Q: The target is a GNAT family acetyltransferase from Saccharopolyspora, possibly just one domain of it: MAWTRTPQDIAFSTFDLNWGFFALRPIDIRADVTLLRRWLLDARPATAPGRTTKVRQLLETMLLTPERRVYLGFRDDVPAFLFETFPPEHATPGKRSGAVGVRLLASPTGDENPELATAILRTIVKMVLSDPAADRVVLESEVTHARLTRMAAGFHSEQRTTAHGTEVRISTCTRADVEEEHPLEAAG

The starting design is a 64-residue minibinder: SLEEFYDAVEKAKKKIKSPEEKVDLAKEALDAVLDYFEENFGDDADDKEVDETIANVIEIFQKQ

This is the structural model for those sequences.
């Protein structure tokens, strides 16, 4: 499926036997600002852990690099989650890389439902890997998703050493991992 | 006024020396918008006006 260049066009869609129809498109600030305010910017839930971090991550993605994209995800035509794609920070600069970083910025219903969170991650992985140049998805931070949710979506932990010599744990889902985990979706 | 606010944001944007400062300033500007509407209108704030102001601030920083 070809990726569109307009913010209103659907960039990717897939059907989940248990969770319905997912559709993903790039955000359009003017069209989406109401959701952005409700999900990320509203000061009333300022005590919620991680919300200031999510607003900062959104701004970093929107303002700092053309290789970063923010997407709005829909389930059965209802806005359901917000995520970004980016080049992973631990990739070797200047080298050809099939790795695509992903960060979930908001998932109001997925935060309370691990099975839906798994389906959301699987959908994001399917979108990324629909580009044949991509060979794996990398989660920048493991704190956003429960370990069981990441494993159910096909992610495996690995240790990486940064350019500064610091060791970090990242979660990776390869094309082979997708093929092994996704045949089970037909069981429903 | 909102015009004076946008002008102040534009002036502060011209002084940005790093990507981190750009994000910091954008966050501060959004927080200021939300504080302005809460302090002056509270529950009576017009959601459309709030949304338009947020979008305007983000666009200031998206433009080079």
């Amino acid at each position: 499926m070809a990726w569109t260049r307009t913010p209103q066009d659907i960039a990717f869609s897939t059907f989940d036997l248990n969770w319905g129809f997912f559709a993903l498109r790039p955000i359009d600030i003017r069209a989406d600002v109401t959701l952005l305010r409700r999900w990320l910017l509203d000061a009333r839930p300022a005590t919620a852990p991680g919300r200031t971090t999510k607003v900062r991550q959104l701004l970093e993605t929107m303002l700092l690099t053309p290789e970063r994209r923010v997407y709005l995800g829909f389930r059965d035509d209802v806005p359901a989650f917000l995520f970004e794609t980016f080049p992973p920070e631990h990739a070797t600069p200047g080298k050809r890389s099939g790795a695509v970083g992903v960060r979930l910025l908001a998932s109001p219903t997925g935060d309370e439902n691990p099975e839906l969170a798994t389906a959301i991650l699987r959908t994001i992985v399917k979108m990324v890997l629909s580009d044949p140049a991509a060979d794996r998805v990398v989660l920048e931070s493991e704190v956003t998703h429960a370990r069981l949710t990441r494993m159910a979506a096909g992610f495996h932990s690995e240790q990486r050493t940064t350019a500064h010599g610091t060791e970090v744990r990242i979660s990776t889902c390869t094309r082979a991992d997708v093929e092994e985990e996704h045949p089970l979706e037909a069981a429903g | 006024s909102l015009e004076e606010f946008y002008d102040a944001v534009e002036k502060a944007k011209k002084k940005i020396k790093s990507p981190e400062e750009k994000v910091d300033l954008a966050k501060e500007a959004l927080d200021a918008v939300l504080d302005y509407f809460e302090e002056n209108f509270g529950d009576d704030a017009d959601d459309k006006e709030v949304d338009e102001t947020i979008a305007n601030v983000i666009e200031i920083f998206q433009k080079q």

Where do they meet?

A: The binder's second and third helices lie against a mostly helical stretch of the target. There the target offers hydrophobic side chains, including Ile29, Val33, Leu41, Leu59, Leu63 and Leu64, along with positively charged Arg30, Arg37 and Arg56. All structures and binding outcomes here are computed, not measured.

Q: The binder's Asp43 sits in a loop, with no steady target contact. What happens to binding with D43G?

A: It likely stays put. Glycine makes no steady contact either, so this side chain seems dispensable. The starting design remains the current lead.

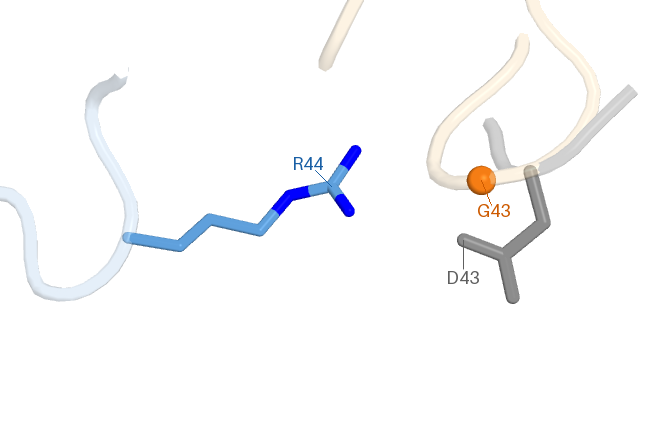
D43G near the target's Arg44, with the old side chain gray, the new one orange and target residues blue. Here and below, any dashes link polar atoms that lie close in one sampled model; the description keeps to bonds found in a majority of the models.

Q: Leu34, on the binder's second helix, rests against the target's Leu41. Will the target be bound less tightly after L34F?

A: No, more tightly, by prediction. Phenylalanine keeps that contact and also reaches the target's Arg37 and Asp42. The larger ring probably covers this patch more fully, outweighing a little packing lost elsewhere. This variant becomes the current lead.

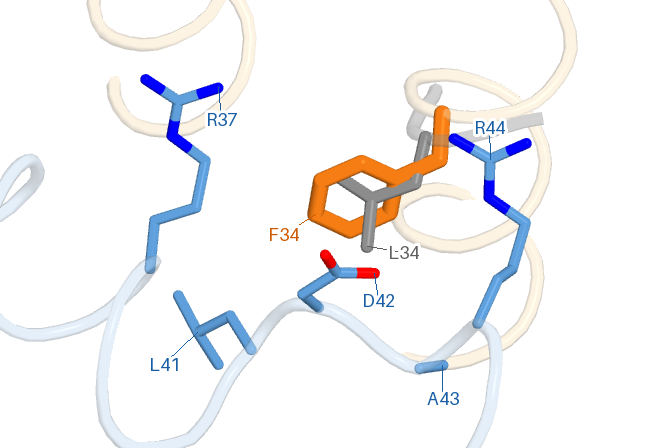
L34F with the target's Arg37, Leu41, Asp42, Ala43 and Arg44.

Q: The binder's Glu38 grazes the target's Arg44. On the third helix, Thr53 has no steady partner, and Ala55 sits against the target's Arg30 and Val33. With E38G, T53A and A55V, would the complex be more or less stable?

A: Less stable, in the model. The new valine adds the target's Ile29, but the binder shifts, losing its Pro19 contact with the target's Leu64 and its Lys22 hydrogen bond to the target's Leu63 backbone. Glycine may loosen the second helix, though no change can be singled out. None is kept.

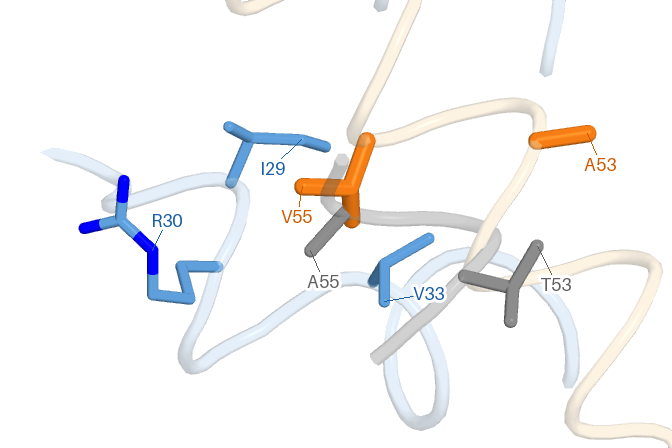
A55V and T53A with the target's Ile29, Arg30 and Val33.

Q: Phe61, late in the binder's third helix, leans on the target's Leu63. Could F61V cost some grip?

A: No, the predicted grip stays as before. Valine still meets that leucine, so a ring seems unnecessary. The binder's Lys22 trades its hydrogen bond for packing, and the current lead stands.

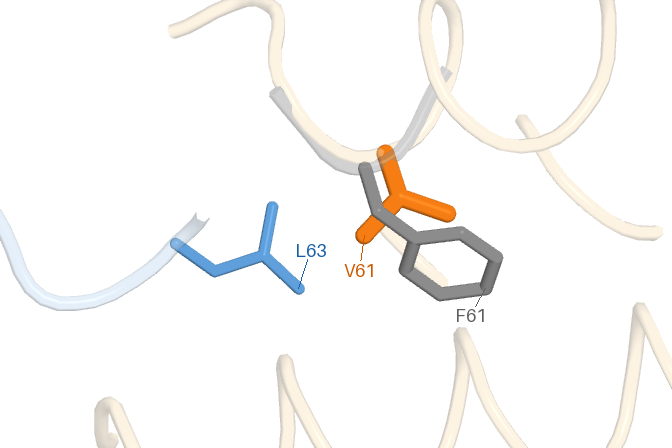
F61V beside the target's Leu63.

Q: Asp24, on the binder's second helix, forms a salt bridge with the target's Arg56. Would you keep D24S or drop it?

A: Drop it; predicted binding suffers badly. Short, uncharged serine finds no steady partner. The binder's Lys22 also loses its hydrogen bond, and its Lys27 leaves the target's Val55 and Leu59. The salt bridge probably holds this part of the helix in place.

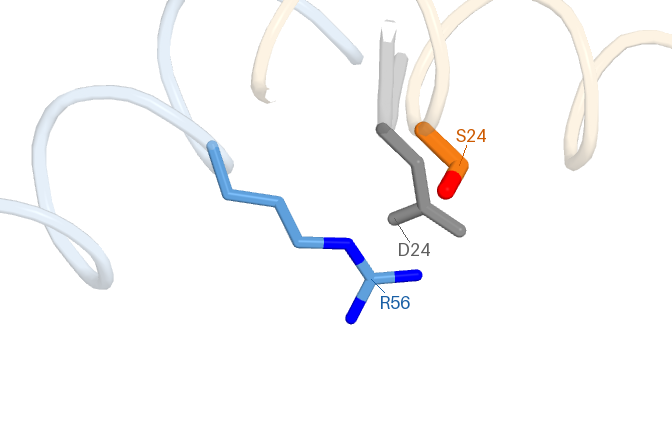
D24S beside the target's Arg56.

Q: Gln62, near the binder's end, only brushes the target's Ile29, Met62 and Leu63. What does Q62V do to binding?

A: It is predicted to weaken it, so it is dropped. Valine brushes just the target's Leu63, and the binder's Lys27 slips off the target's Leu59. Such light contacts explain little, though a short, branched side chain may suit this helix end poorly.

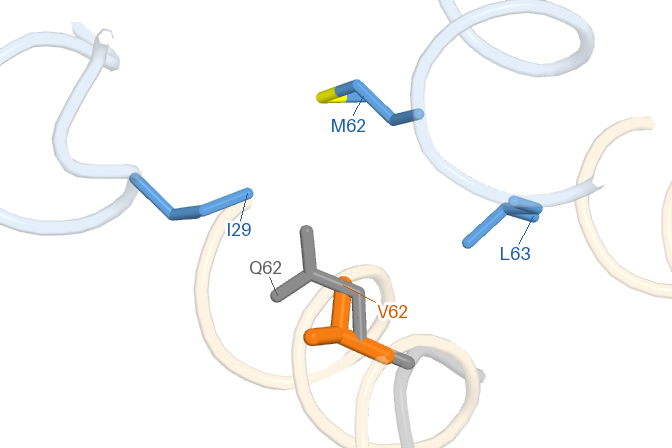
Q62V with the target's Ile29, Met62 and Leu63.

Q: And what happens if that same glutamine is changed by Q62K?

A: Binding likely stays put, and so does the current lead. Lysine, long and flexible like glutamine, brushes the same residues. The binder's Glu59 loses its salt bridge to the target's Arg30 at no evident cost.

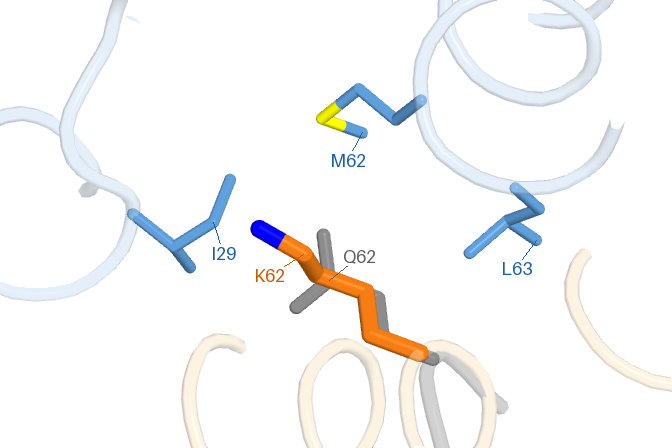
Q62K with the target's Ile29, Met62 and Leu63.

Q: Glu52, on the binder's third helix, skims the target's Arg30. Will the target be held less tightly after E52D?

A: No, about equally tightly in the model. Aspartate keeps the charge and the glancing contact, so length seems to matter little. The change isn't carried forward.

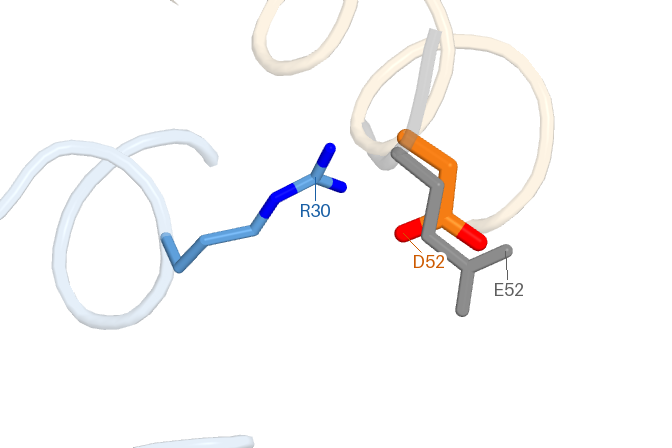
E52D beside the target's Arg30.

Q: Back to the binder's Ala55, against the target's Arg30 and Val33. Would A55P make the complex more or less stable?

A: Far less stable, by prediction, so it is discarded. Proline gains the target's Ile29, but the binder shifts and loses contacts with the target's Glu60, Leu63 and Leu64. Proline cannot donate a backbone hydrogen bond and probably distorts the helix.

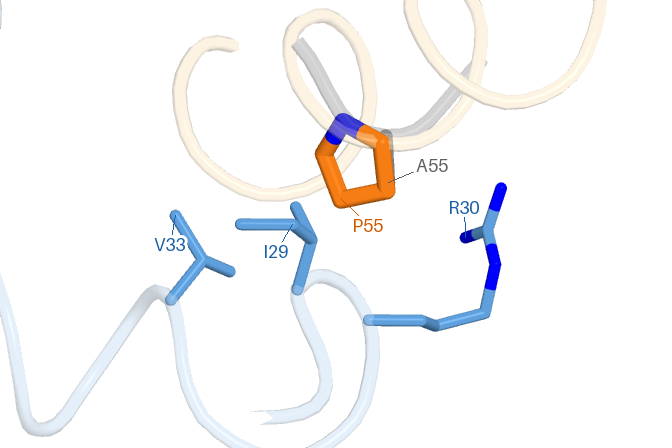
A55P with the target's Ile29, Arg30 and Val33, the old binder laid onto the new pose.

Q: Could E52Q, removing the binder's charge where it skims the target's Arg30, cost some grip?

A: No, the modelled grip is much the same. Glutamine skims the arginine too, suggesting the charge contributes little in this arrangement. The current lead is unchanged.

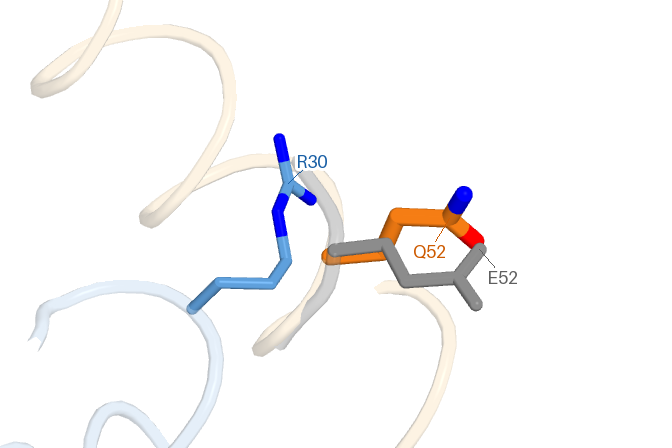
E52Q beside the target's Arg30.

Q: The binder's Glu28 has no steady partner, its Val50 lies against the target's Arg37, and its Ala55 meets the target's Arg30 and Val33. Would you keep E28S, V50I and A55V together?

A: Keep them; predicted binding improves, making this the current lead. Ser28 makes no steady contact, and Ile50 only grazes the target's Arg37 and Arg44. The binder's Val55 reaches the target's Ile29, this time without a shift. Its Glu52 now forms a salt bridge with the target's Arg30, while its Asn56 loses a hydrogen bond there. Fuller packing and the new bridge may help, but no single change can take credit, and A55V also appeared in a weaker variant.

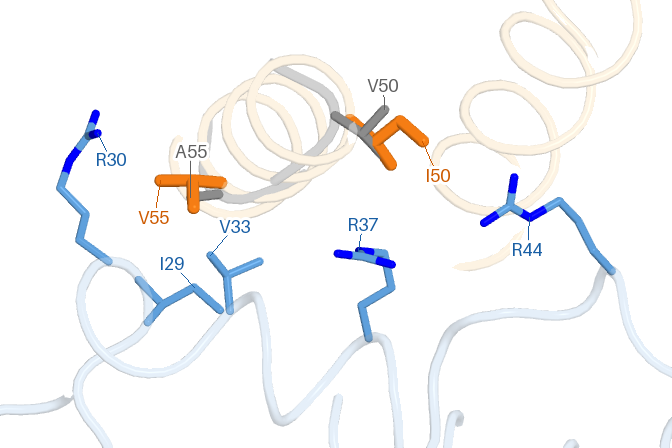
A55V and V50I with the target's Ile29, Arg30, Val33, Arg37 and Arg44.

Q: The binder's Lys27 lies on the target's Val55 and Leu59, its Glu38 grazes the target's Arg44, and its Glu59 pairs with the target's Arg30. What do K27R, E38S and E59D do?

A: Nothing notable; predicted binding holds steady. Arginine touches the same residues more lightly, serine has no steady partner, and aspartate preserves the salt bridge. The set seems tolerated but isn't adopted.

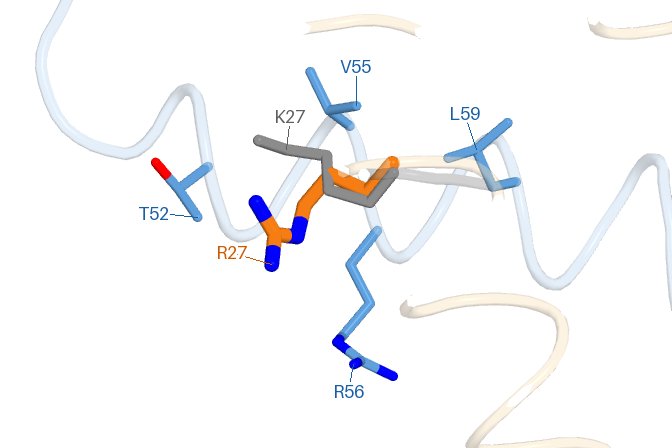
K27R with the target's Thr52, Val55, Arg56 and Leu59.

Q: The binder's Leu30 meets the target's Leu59, and its Phe61 the target's Leu63. Its Asp51, on the third helix, nestles against the target's Val33, Thr34 and Arg37, hydrogen-bonding to the threonine and forming a salt bridge with the arginine. What happens with L30M, D51E and F61I?

A: Binding likely falls sharply, so the current lead stays. Methionine adds the target's Leu41, and isoleucine keeps the leucine contact. Glutamate retains both polar bonds, but neither it nor the binder's Asp47 now packs against the target's Arg37. The longer acid may fit poorly, though these contacts hardly explain so large a loss, and the other changes could contribute.

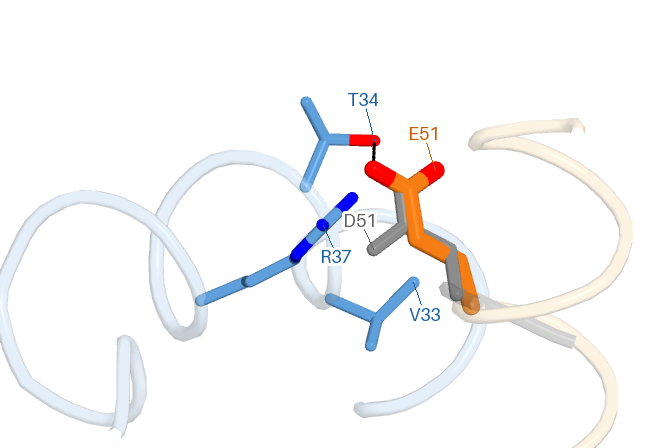
D51E with the target's Val33, Thr34 and Arg37.

Q: With that aspartate bonded to the target's Thr34 and Arg37, will binding be less tight after D51K alone?

A: Yes, far less tight by prediction, and the variant is dropped. The model cannot place the binder reliably, so no new contacts can be described. Lysine presumably turns attraction to the arginine into repulsion.

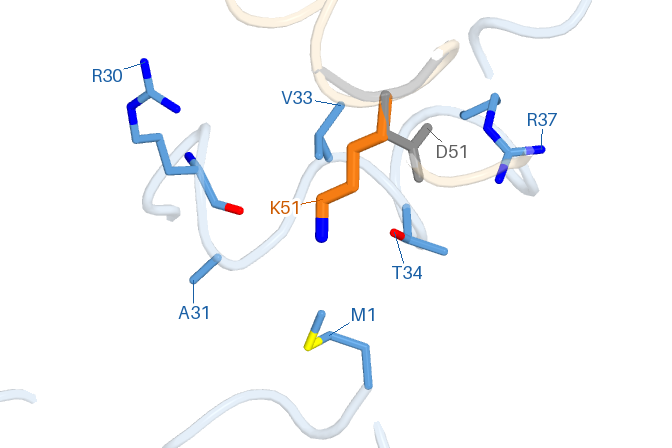
D51K laid onto the earlier design's pose, with the target's Met1, Arg30, Ala31, Val33, Thr34 and Arg37.

Q: The binder's Phe34 covers the target's Arg37, Leu41 and Asp42, its Asp51 bonds to the target's Thr34 and Arg37, and its Ile58 meets the target's Ile29 and Met62. Would F34N, D51T and I58V make the complex more or less stable?

A: Much less stable in the model, and the binder sits differently. Asparagine hydrogen-bonds to the target's Arg56, threonine makes only glancing contacts, and valine meets the target's Ile29, Leu59 and Leu63. Losing the ring and the acid together probably unseats the binder, though their shares can't be separated. None is kept.

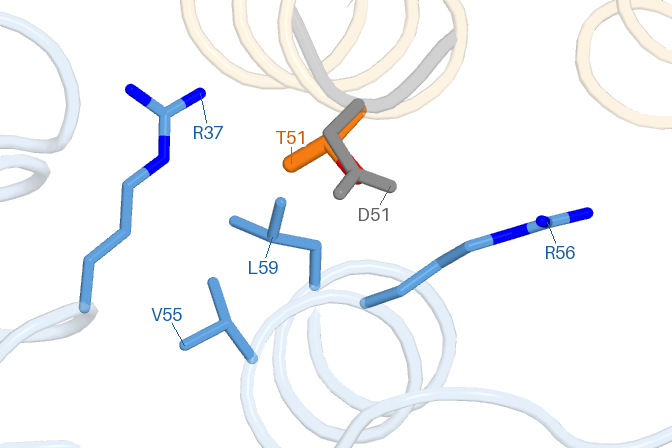
D51T with the target's Arg37, Val55, Arg56 and Leu59, the old binder laid onto the new pose.

Q: The binder's Gln62 still brushes the target's Ile29, Met62 and Leu63. Could Q62R cost some grip?

A: No, the predicted grip holds, and the current lead stands. Arginine brushes the same residues, suggesting that long polar side chains are interchangeable here. Again the binder's Glu59 loses its salt bridge without apparent penalty.

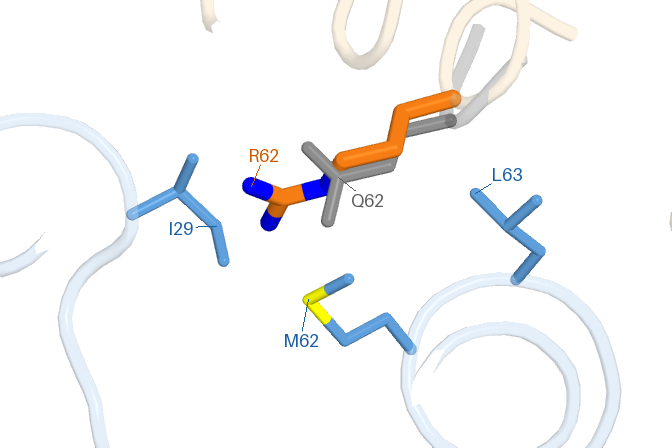
Q62R with the target's Ile29, Met62 and Leu63.

Q: Which design comes out best?

A: The one carrying E28S, L34F, V50I and A55V. Its modelled interface is confident, and its predicted binding is far better than at the start.

Its sequence is: SLEEFYDAVEKAKKKIKSPEEKVDLAKSALDAVFDYFEENFGDDADDKEIDETIVNVIEIFQKQ

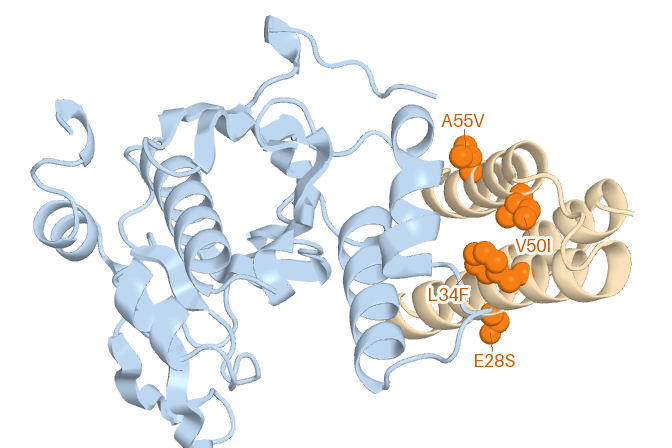
The final complex, with the target pale blue, the binder pale orange and side chains that differ from the start as orange spheres.

Q: What does this target want from a binder?

A: The predictions favor acids facing its arginines, above all aspartate at binder position 24 for the target's Arg56 and at 51 for its Thr34 and Arg37. The binder's Asp47, Glu52 and Glu59 add salt bridges, though the last seems dispensable.

They also favor hydrophobic packing, with phenylalanine at binder position 34 over the target's Leu41. The binder's Val23, Leu30, Ile54, Val55 and Ile58 cover more of the site, though none of those side chains is tested alone. Position 61 accepts phenylalanine or valine, and 62 prefers a long polar side chain to valine.

The predictions argue against removing the acid at binder position 24, reversing the charge at 51, or putting proline into the helix at 55.